An aspartate near the C terminus of diphthamide biosynthesis protein 3 met the starting antibody Fv in a distinctive way: its side chain paired with heavy-chain arginines while its backbone hydrogen-bonded to CDR-H3. The site also included an acidic N-terminal stretch and a patch of phenylalanines. All structures here were computed, and every verdict on binding was a prediction from a modeled interface, not a measurement.

Target: MAVSYYDEIELEDMEFDEGKQAFTYPCPCGDKFEITLEQLKNEEDIARCPSCTLLIRVIYDPLDFV

Starting design: VH: QVQLVQSGAEVKKPGSSVKVSCKASGGTFSLGRISWVRQAPGQGLEWMGWIIAVLDKTNYAQKFQGRVIITADESSNTAYMELNSLKSEDTAVYYCAKGPGIELSGGIYLLFRYLDIWGQGTMVTVSS VL: DIVLTQTPLSLPVSLGDQASISCRSSQSLQYSNGKARLHWYLQKPGQSPKLLIYKASNRASGVPDRFSGSGSGTDFTLKISRVEAEDLGVYFCSQSKIGSPYTFGAGTKLELK

Backbone model:
Amino acid sequence: MAVSYYDEIELEDMEFDEGKQAFTYPCPCGDKFEITLEQLKNEEDIARCPSCTLLIRVIYDPLDFV
Amino acid sequence: QVQLVQSGAEVKKPGSSVKVSCKASGGTFSLGRISWVRQAPGQGLEWMGWIIAVLDKTNYAQKFQGRVIITADESSNTAYMELNSLKSEDTAVYYCAKGPGIELSGGIYLLFRYLDIWGQGTMVTVSS
Amino acid sequence: DIVLTQTPLSLPVSLGDQASISCRSSQSLQYSNGKARLHWYLQKPGQSPKLLIYKASNRASGVPDRFSGSGSGTDFTLKISRVEAEDLGVYFCSQSKIGSPYTFGAGTKLELK
């Protein structure tokens, strides 16, 4: 089943939140999309908003993490 | 502030090989991703490939696949580019270059892809 | 491979002129509202290239504010508001899009009339 994304955002355009250990990006609902460093290490590429159902696809190369 | 210092100019005959070194010195000694870019006399810039030493990963431009070997020695903070089967059209200045890295957590870095630090260049002349 | 087309290839100027250099990409260099993976380098005579602008519009450290980058998608511009003698040289655009080999434009030579 195809996933419908609100947007596609490159990881380096997101902000890293040290407290959450996650990258974040503004959501239209007023909250933020989130994807954790742990999720990225597992090669996941979907950031979710905790307050709504919107998704974004995170564009990154796993080789950019060292 | 990190500097990239390259080995000296070389004159080579067609069919031979050249190996250029690129040492990271000053400031932080992390190699990160080291790219090699060449420039023939009076010409533009041509990306040849990169290495990420800590991951033992390389990526080569298709044009150079099979002729270029990029390696690194983490203990000396030195990257190397070897170009085999040299031809006269390989006469160029060869640069190493790197981008920044940002520490995230627990010694994990995110490497950026733009090239903010360049070596001084190494002239390689191929003539019979 | 992503092709970058720079115009003009030669840009004669007088000191104090405004200069504008274009770079057009064969493919989009960004995703939606993100930053484009388009960078500008200056190579002064006899020197290595030096980064001027990264991700379309961000000035590198130590780069004067007379340099500005703009554009998105496939069309990008570097502007110099008042050309100084130290600005002369060859300007290259470059792209670093994920999944593609790095490529450079052919260069624009900024030179005195």
């Amino acid at each position: 089943m195809a996933v419908s994304y609100y947007d596609e955002i490159e990881l380096e355009d997101m902000e890293f939140d040290e407290g959450k250990q996650a990258f974040t990006y503004p959501c239209p609902c007023g909250d933020k999309f989130e994807i954790t460093l742990e999720q990225l290490k597992n090669e996941e590429d979907i950031a979710r908003c905790p307050s709504c159902t919107l998704l974004i696809r995170v564009i990154y190369d796993p080789l950019d993490f060292v | 502030q990190v500097q990239l210092v390259q080995s000296g100019a070389e004159v080579k005959k067609p069919g031979s090989s050249v190996k250029v070194s690129c040492k990271a010195s000053g400031g932080t000694f992390s190699l990160g991703r080291i790219s090699w870019v060449r420039q023939a006399p009076g010409q533009g810039l041509e990306w040849m490939g990169w290495i990420i030493a800590v991951l033992d990963k390389t990526n080569y431009a298709q044009k150079f696949q099979g002729r270029v070997i990029i390696t690194a020695d983490e203990s000396s903070n030195t990257a190397y580019m070897e170009l085999n089967s040299l031809k006269s059209e390989d006469t160029a200045v060869y640069y190493c270059a790197k981008g920044p890295g940002i520490e995230l957590s627990g010694g994990i870095y995110l490497l950026f892809r733009y090239l903010d630090i360049w070596g001084q260049g190494t002239m390689v002349t191929v003539s019979s | 491979d992503i092709v970058l087309t720079q115009t003009p290839l030669s840009l004669p100027v007088s000191l104090g002129d405004q200069a504008s250099i274009s770079c057009r990409s064969s493919q989009s260099l960004q995703y939606s509202n993100g930053k484009a993976r388009l960078h500008w380098y200056l190579q002064k005579p006899g020197q290595s290239p030096k980064l001027l602008i990264y991700k379309a519009s961000n000035r590198a450290s130590g780069v004067p504010d007379r340099f500005s980058g703009s554009g998105s998608g496939t069309d990008f511009t570097l502007k110099i508001s008042r050309v100084e003698a130290e600005d002369l040289g060859v300007y290259f655009c470059s792209q670093s899009k994920i999944g593609s080999p790095y490529t450079f434009g052919a260069g624009t030579k900024l030179e005195l009339k």

The prefixes H: and L: mark the antibody's heavy and light chains, each numbered sequentially, and unprefixed residues belong to the target. Each mutant was made from, and compared with, the best design so far, called the template.

The first mutant combined H:L55I, H:G107P, H:Y109R and L:K55R. H:L55 had rested against L63 and V66, H:G107 had grazed V66, H:Y109 had paired with the V66 backbone, and L:K55 had formed salt bridges with E12 and D13. Against the template, the mutant was predicted to lose heavily on binding. No reliable pose emerged, so the cause remained uncertain, although proline may have distorted CDR-H3.

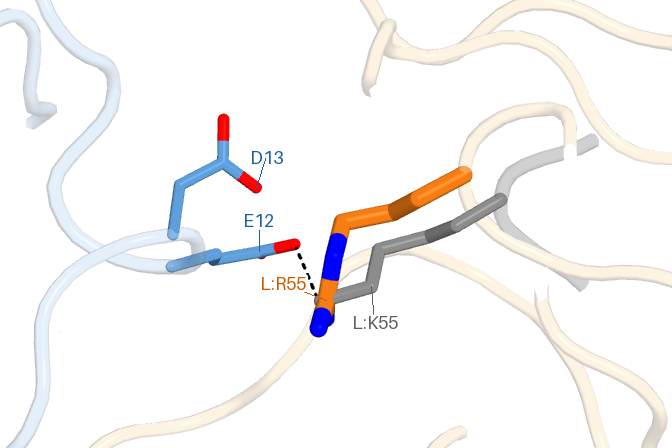
L:K55R is shown near E12 and D13, with the old side chain gray, the new one orange and target residues blue. These views use one predicted model apiece and draw its polar contacts as dashes; the discussion ignores those that don't recur across predictions.

The second mutant carried H:L55Y, H:L111F, H:R113P and L:R37Y. The leucines had covered the target's tail, H:R113 had paired with D61 and D64, and L:R37 with E10, E12 and D13. These replacements produced much weaker predicted binding. The complex could not be modeled with confidence, but removing arginines from an acidic interface while adding bulk and a proline was a plausible cause.

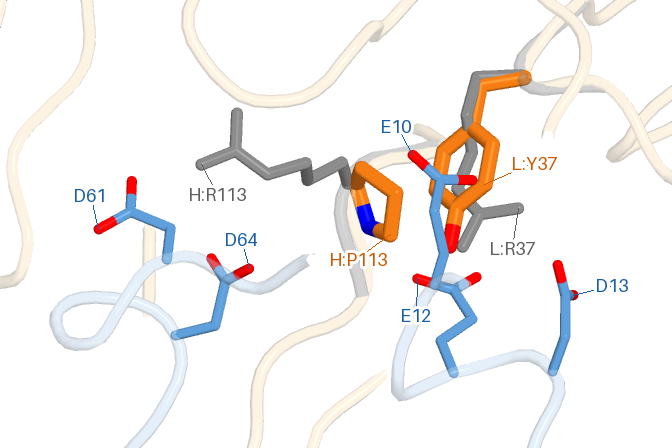
L:R37Y and H:R113P are laid onto the template's pose beside E10, E12, D13, D61 and D64.

H:R33N and L:R37N next replaced the CDR-H1 partner of D64 and the CDR-L1 partner of E10, E12 and D13. In the prediction, this pair underperformed the template by a wide margin. No dependable pose was found. Short, neutral asparagines presumably could not stand in for both arginines at once.

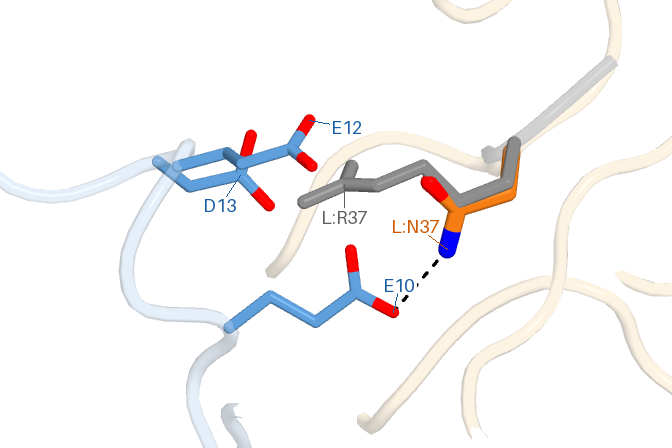
L:R37N is shown with E10, E12 and D13.

The fourth mutant joined H:K57M, H:I108T, H:L111F and L:Y31T. H:K57 and H:I108 had only brushed the target, whereas H:L111 had lain against D64 and V66, and L:Y31 against E8, E10 and I59. Predicted binding was impaired. H:M57 now met L63 and H:T108 met F65, but H:F111 stopped packing against D64, and L:T31 reached only E10. The lost coverage probably outweighed the gains.

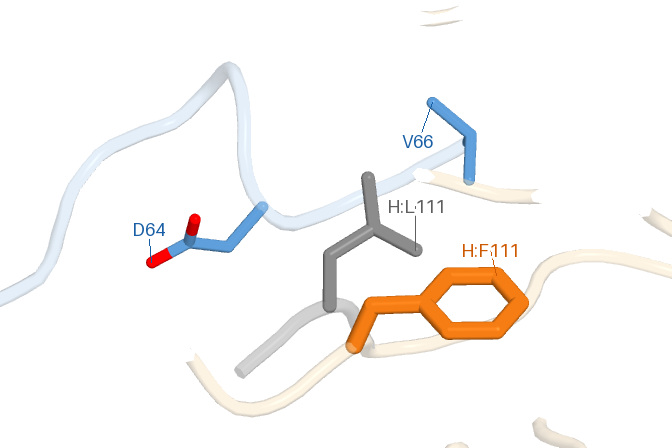
H:L111F is shown with D64 and V66.

H:I102R and H:Y114W altered CDR-H3, where H:I102 had made no lasting contact and H:Y114 had skimmed E12. Against the template, this mutant was predicted to win on binding, and both replacements were carried forward. H:R102 only grazed F16, H:W114 still skimmed E12, and L:R37 lost its salt bridge to D13. These contacts did not explain the gain, though extra positive charge may have suited the acidic target.

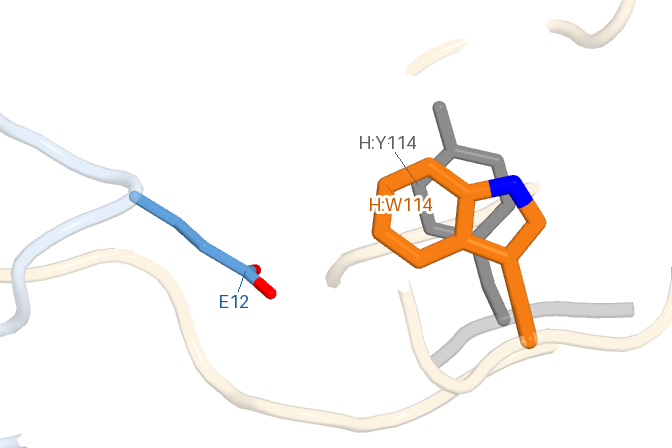
H:Y114W is shown beside E12.

The sixth mutant made the conservative replacements H:R33K and H:Y109F, at residues that had engaged D64 and V66, respectively. They produced weaker predicted binding. Lysine kept the salt bridge and phenylalanine kept the backbone hydrogen bond, but the ring no longer lay against V66. Either that loss or lysine's more limited hydrogen bonding could have been responsible.

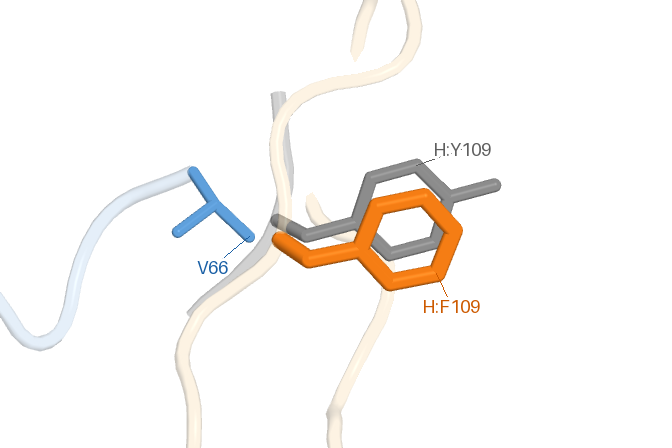
H:Y109F is shown beside V66.

H:W114S and L:N33H changed a tryptophan that had lightly touched E12 and a CDR-L1 asparagine with no steady partner. The pair was computed to underperform the template. H:S114 lost touch with the target, L:H33 merely brushed D7, and the backbone hydrogen bond from L:K35 to D13 disappeared. A large residue at H:114 may have helped support the neighboring loops.

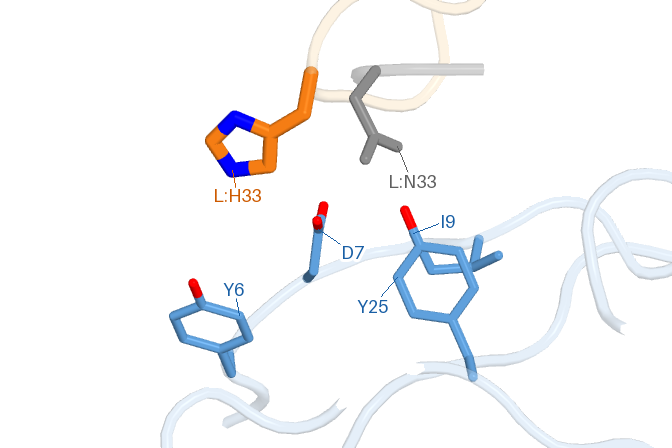
L:N33H is shown with Y6, D7, I9 and Y25.

The eighth mutant comprised H:L104V, L:Y31S, L:S32N and L:R37Y. H:L104 had nestled among the target's F16, F23, L37 and F65, while the light-chain residues had together engaged D7, E10, E12 and I59. Modeled binding was severely impaired. The shorter H:V104 missed F65, L:S31 and L:N32 made little or no contact, and L:Y37 met D61 and D64 instead of the glutamates. CDR-L1 appeared to have slipped off the acidic stretch.

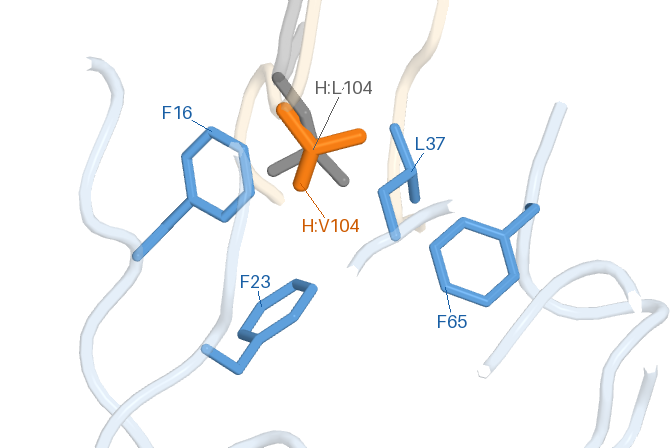
H:L104V is shown among the target's F16, F23, L37 and F65.

H:S105D, H:Y109R, H:R113D and L:S32T followed. The serines had hydrogen-bonded to Q21 and D7, H:Y109 had held V66, and H:R113 had bridged D61 and D64. Against the template, a large loss in binding was predicted. No trustworthy pose remained to inspect, but aspartate at H:113 would probably have been repelled by the arginine's former partners.

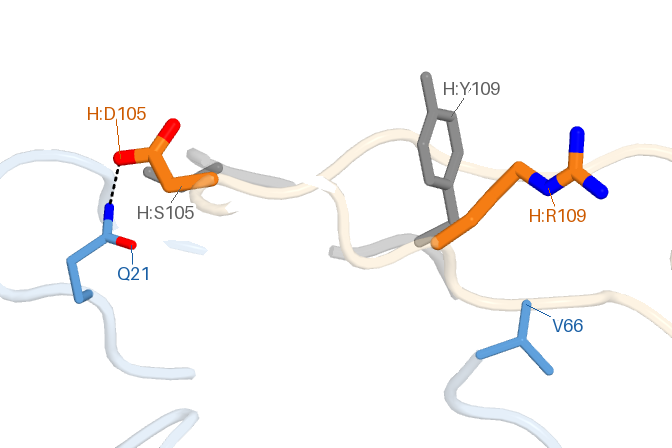
H:Y109R and H:S105D are shown with Q21 and V66.

The tenth mutant paired H:Y109F with H:F112W, changing rings that had rested on V66 and E12. The result was far weaker predicted binding. H:F109 again kept its backbone bond without packing against V66, and H:W112 still touched E12. Such modest changes did not account for the size of the loss, although the larger indole may have strained CDR-H3.

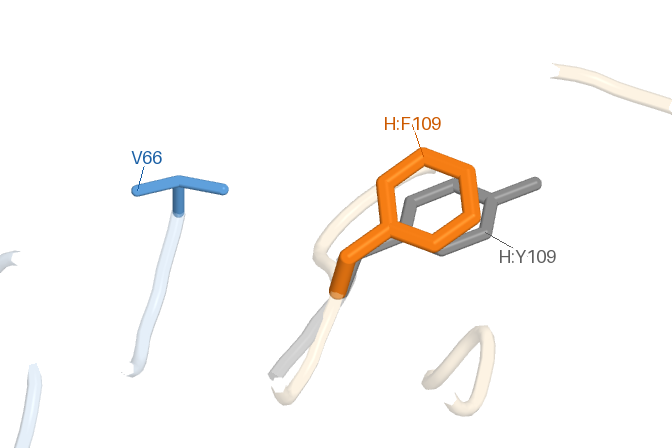
H:Y109F is shown next to V66.

The next replacements were H:W50V, H:S105Q, L:N33K and L:R37E. H:W50 had grazed L63, H:S105 had bonded to Q21, L:N33 had lacked a partner, and L:R37 had paired with E10 and E12. This set fell far below the template in the prediction. H:Q105 retained Q21 and L:K33 gained bonds to Y6 and D7, but H:V50 lost contact and L:E37 sat close to E10 and E12. Repulsion among these carboxylates likely overwhelmed any benefit.

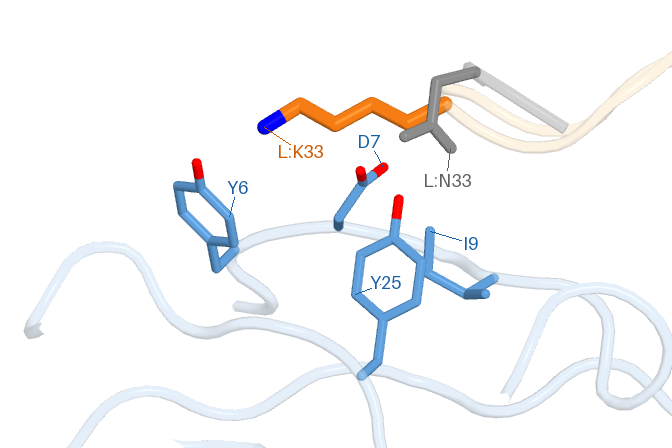
L:N33K is shown with Y6, D7, I9 and Y25.

H:L110I and H:F112S changed a leucine that had lain against D64 and F65 and the phenylalanine over E12. Binding was predicted to suffer. H:I110 kept the same partners and H:S112 hydrogen-bonded to E12, but H:L111 no longer packed against D64, and L:K55 lost its salt bridge to E12. A small polar residue may have been a poor substitute for hydrophobic bulk at H:112.

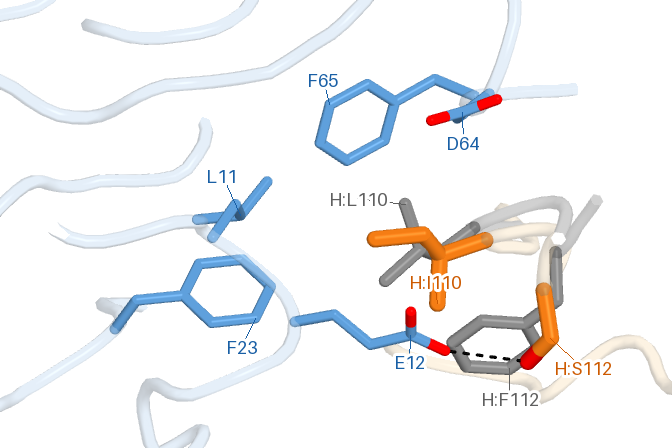
H:L110I and H:F112S are shown with L11, E12, F23, D64 and F65.

The thirteenth mutant contained H:I108V, H:Y109R, L:S32D and L:R37N. The old heavy-chain residues had contacted K41 and V66, and the light-chain ones D7, E10 and E12. Against the template, it was expected to lose on binding. Packing loosened at K41 and V66, L:N37 bonded only to E10, and L:D32 reached the E8 backbone while bringing its charge near D7 and E8. Looser packing and repulsion may both have contributed.

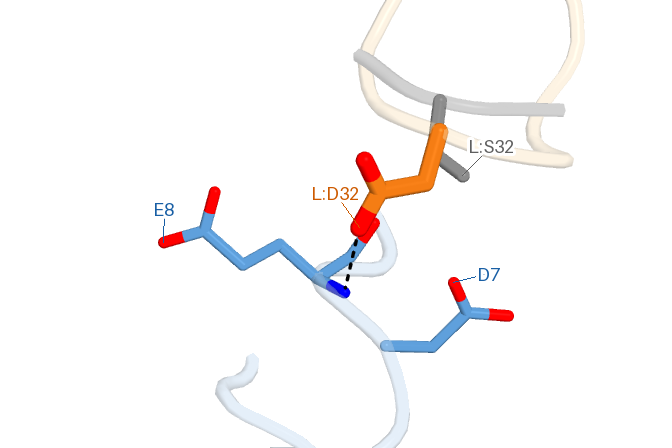
L:S32D is shown with D7 and E8.

H:L55T, H:F112L, H:W114R and L:R37Q were then combined. H:L55 had rested on V66, and the other three had surrounded E12, with L:R37 also pairing with E10. These replacements produced tighter predicted binding, and the mutant became the template. H:R114 formed a salt bridge with E12, H:L112 preserved the packing there, and L:Q37 hydrogen-bonded to both glutamates. H:R102 now reached the backbone of E12 and M14, and H:K57 settled against L63, although H:T55 only grazed V66 and H:R113 lost its salt bridge to D61. The richer network around E12 probably explained the gain, but no single replacement could be credited.

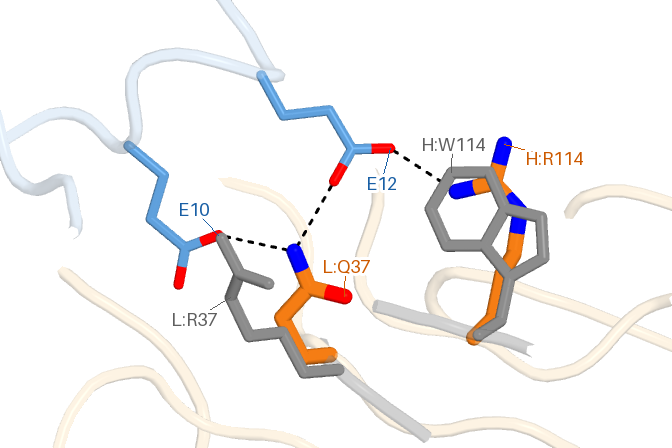
L:R37Q and H:W114R are shown with E10 and E12.

The fifteenth mutant combined H:V54T and L:A56V with the reversions H:R102I and H:L112F. H:V54 had lain against V66, L:A56 had lacked a partner, H:R102 had bonded to the target backbone, and H:L112 had covered E12. The set was predicted to underperform the template. H:I102 lost the backbone bonds and H:T54 loosened from V66, while H:F112 still met E12 and L:V56 stayed out of contact. Restored pairing of H:R113 with D61 apparently did not compensate.

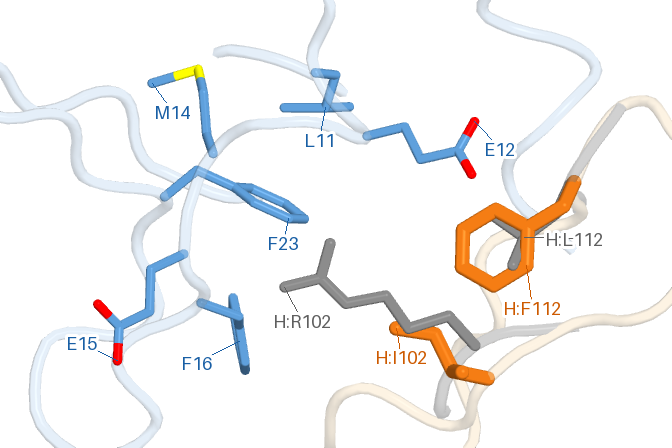
H:R102I and H:L112F are shown with L11, E12, M14, E15, F16 and F23.

The best design was therefore the fourteenth mutant, predicted to bind far better than the start. It carried H:L55T, H:I102R, H:F112L, H:Y114R and L:R37Q.

Final design: VH: QVQLVQSGAEVKKPGSSVKVSCKASGGTFSLGRISWVRQAPGQGLEWMGWIIAVTDKTNYAQKFQGRVIITADESSNTAYMELNSLKSEDTAVYYCAKGPGRELSGGIYLLLRRLDIWGQGTMVTVSS VL: DIVLTQTPLSLPVSLGDQASISCRSSQSLQYSNGKAQLHWYLQKPGQSPKLLIYKASNRASGVPDRFSGSGSGTDFTLKISRVEAEDLGVYFCSQSKIGSPYTFGAGTKLELK

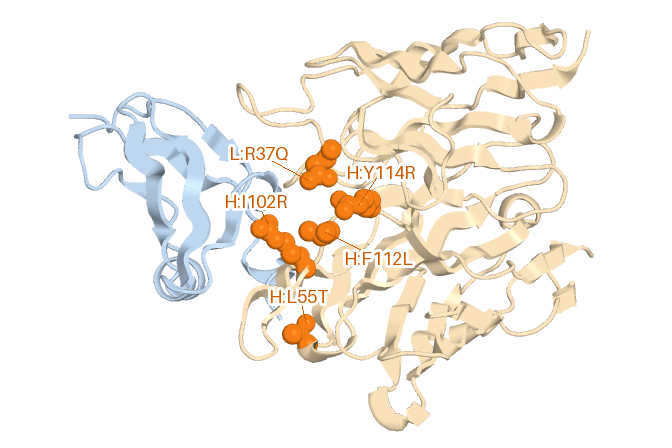
The final complex is shown with the target pale blue, the binder pale orange and the side chains that differ from the start as orange spheres.

Overall, the predictions favored long, positively charged side chains facing the target's acids: arginines at H:33 and H:113 for D64, arginine at H:114 and lysine at L:55 for E12, and arginine at H:102 for the adjacent backbone. In that setting L:37 could be neutral, with glutamine still reaching E10 and E12. Hydrophobic contact came from H:L104 and H:L110 at the phenylalanine patch, H:V54 and H:L111 along the tail, H:L112 over E12, and L:Y31 and L:I98 beside I59. H:Y109 and H:L111 paired with the tail's backbone, and H:S105 and L:S32 supplied hydrogen bonds to Q21 and D7.

Because replacements always came in groups, the warnings remained inferences. The predictions favored keeping tyrosine at H:109 and L:31, and avoiding prolines in CDR-H3, very small or very large residues at H:112, and new carboxylates facing the target's own.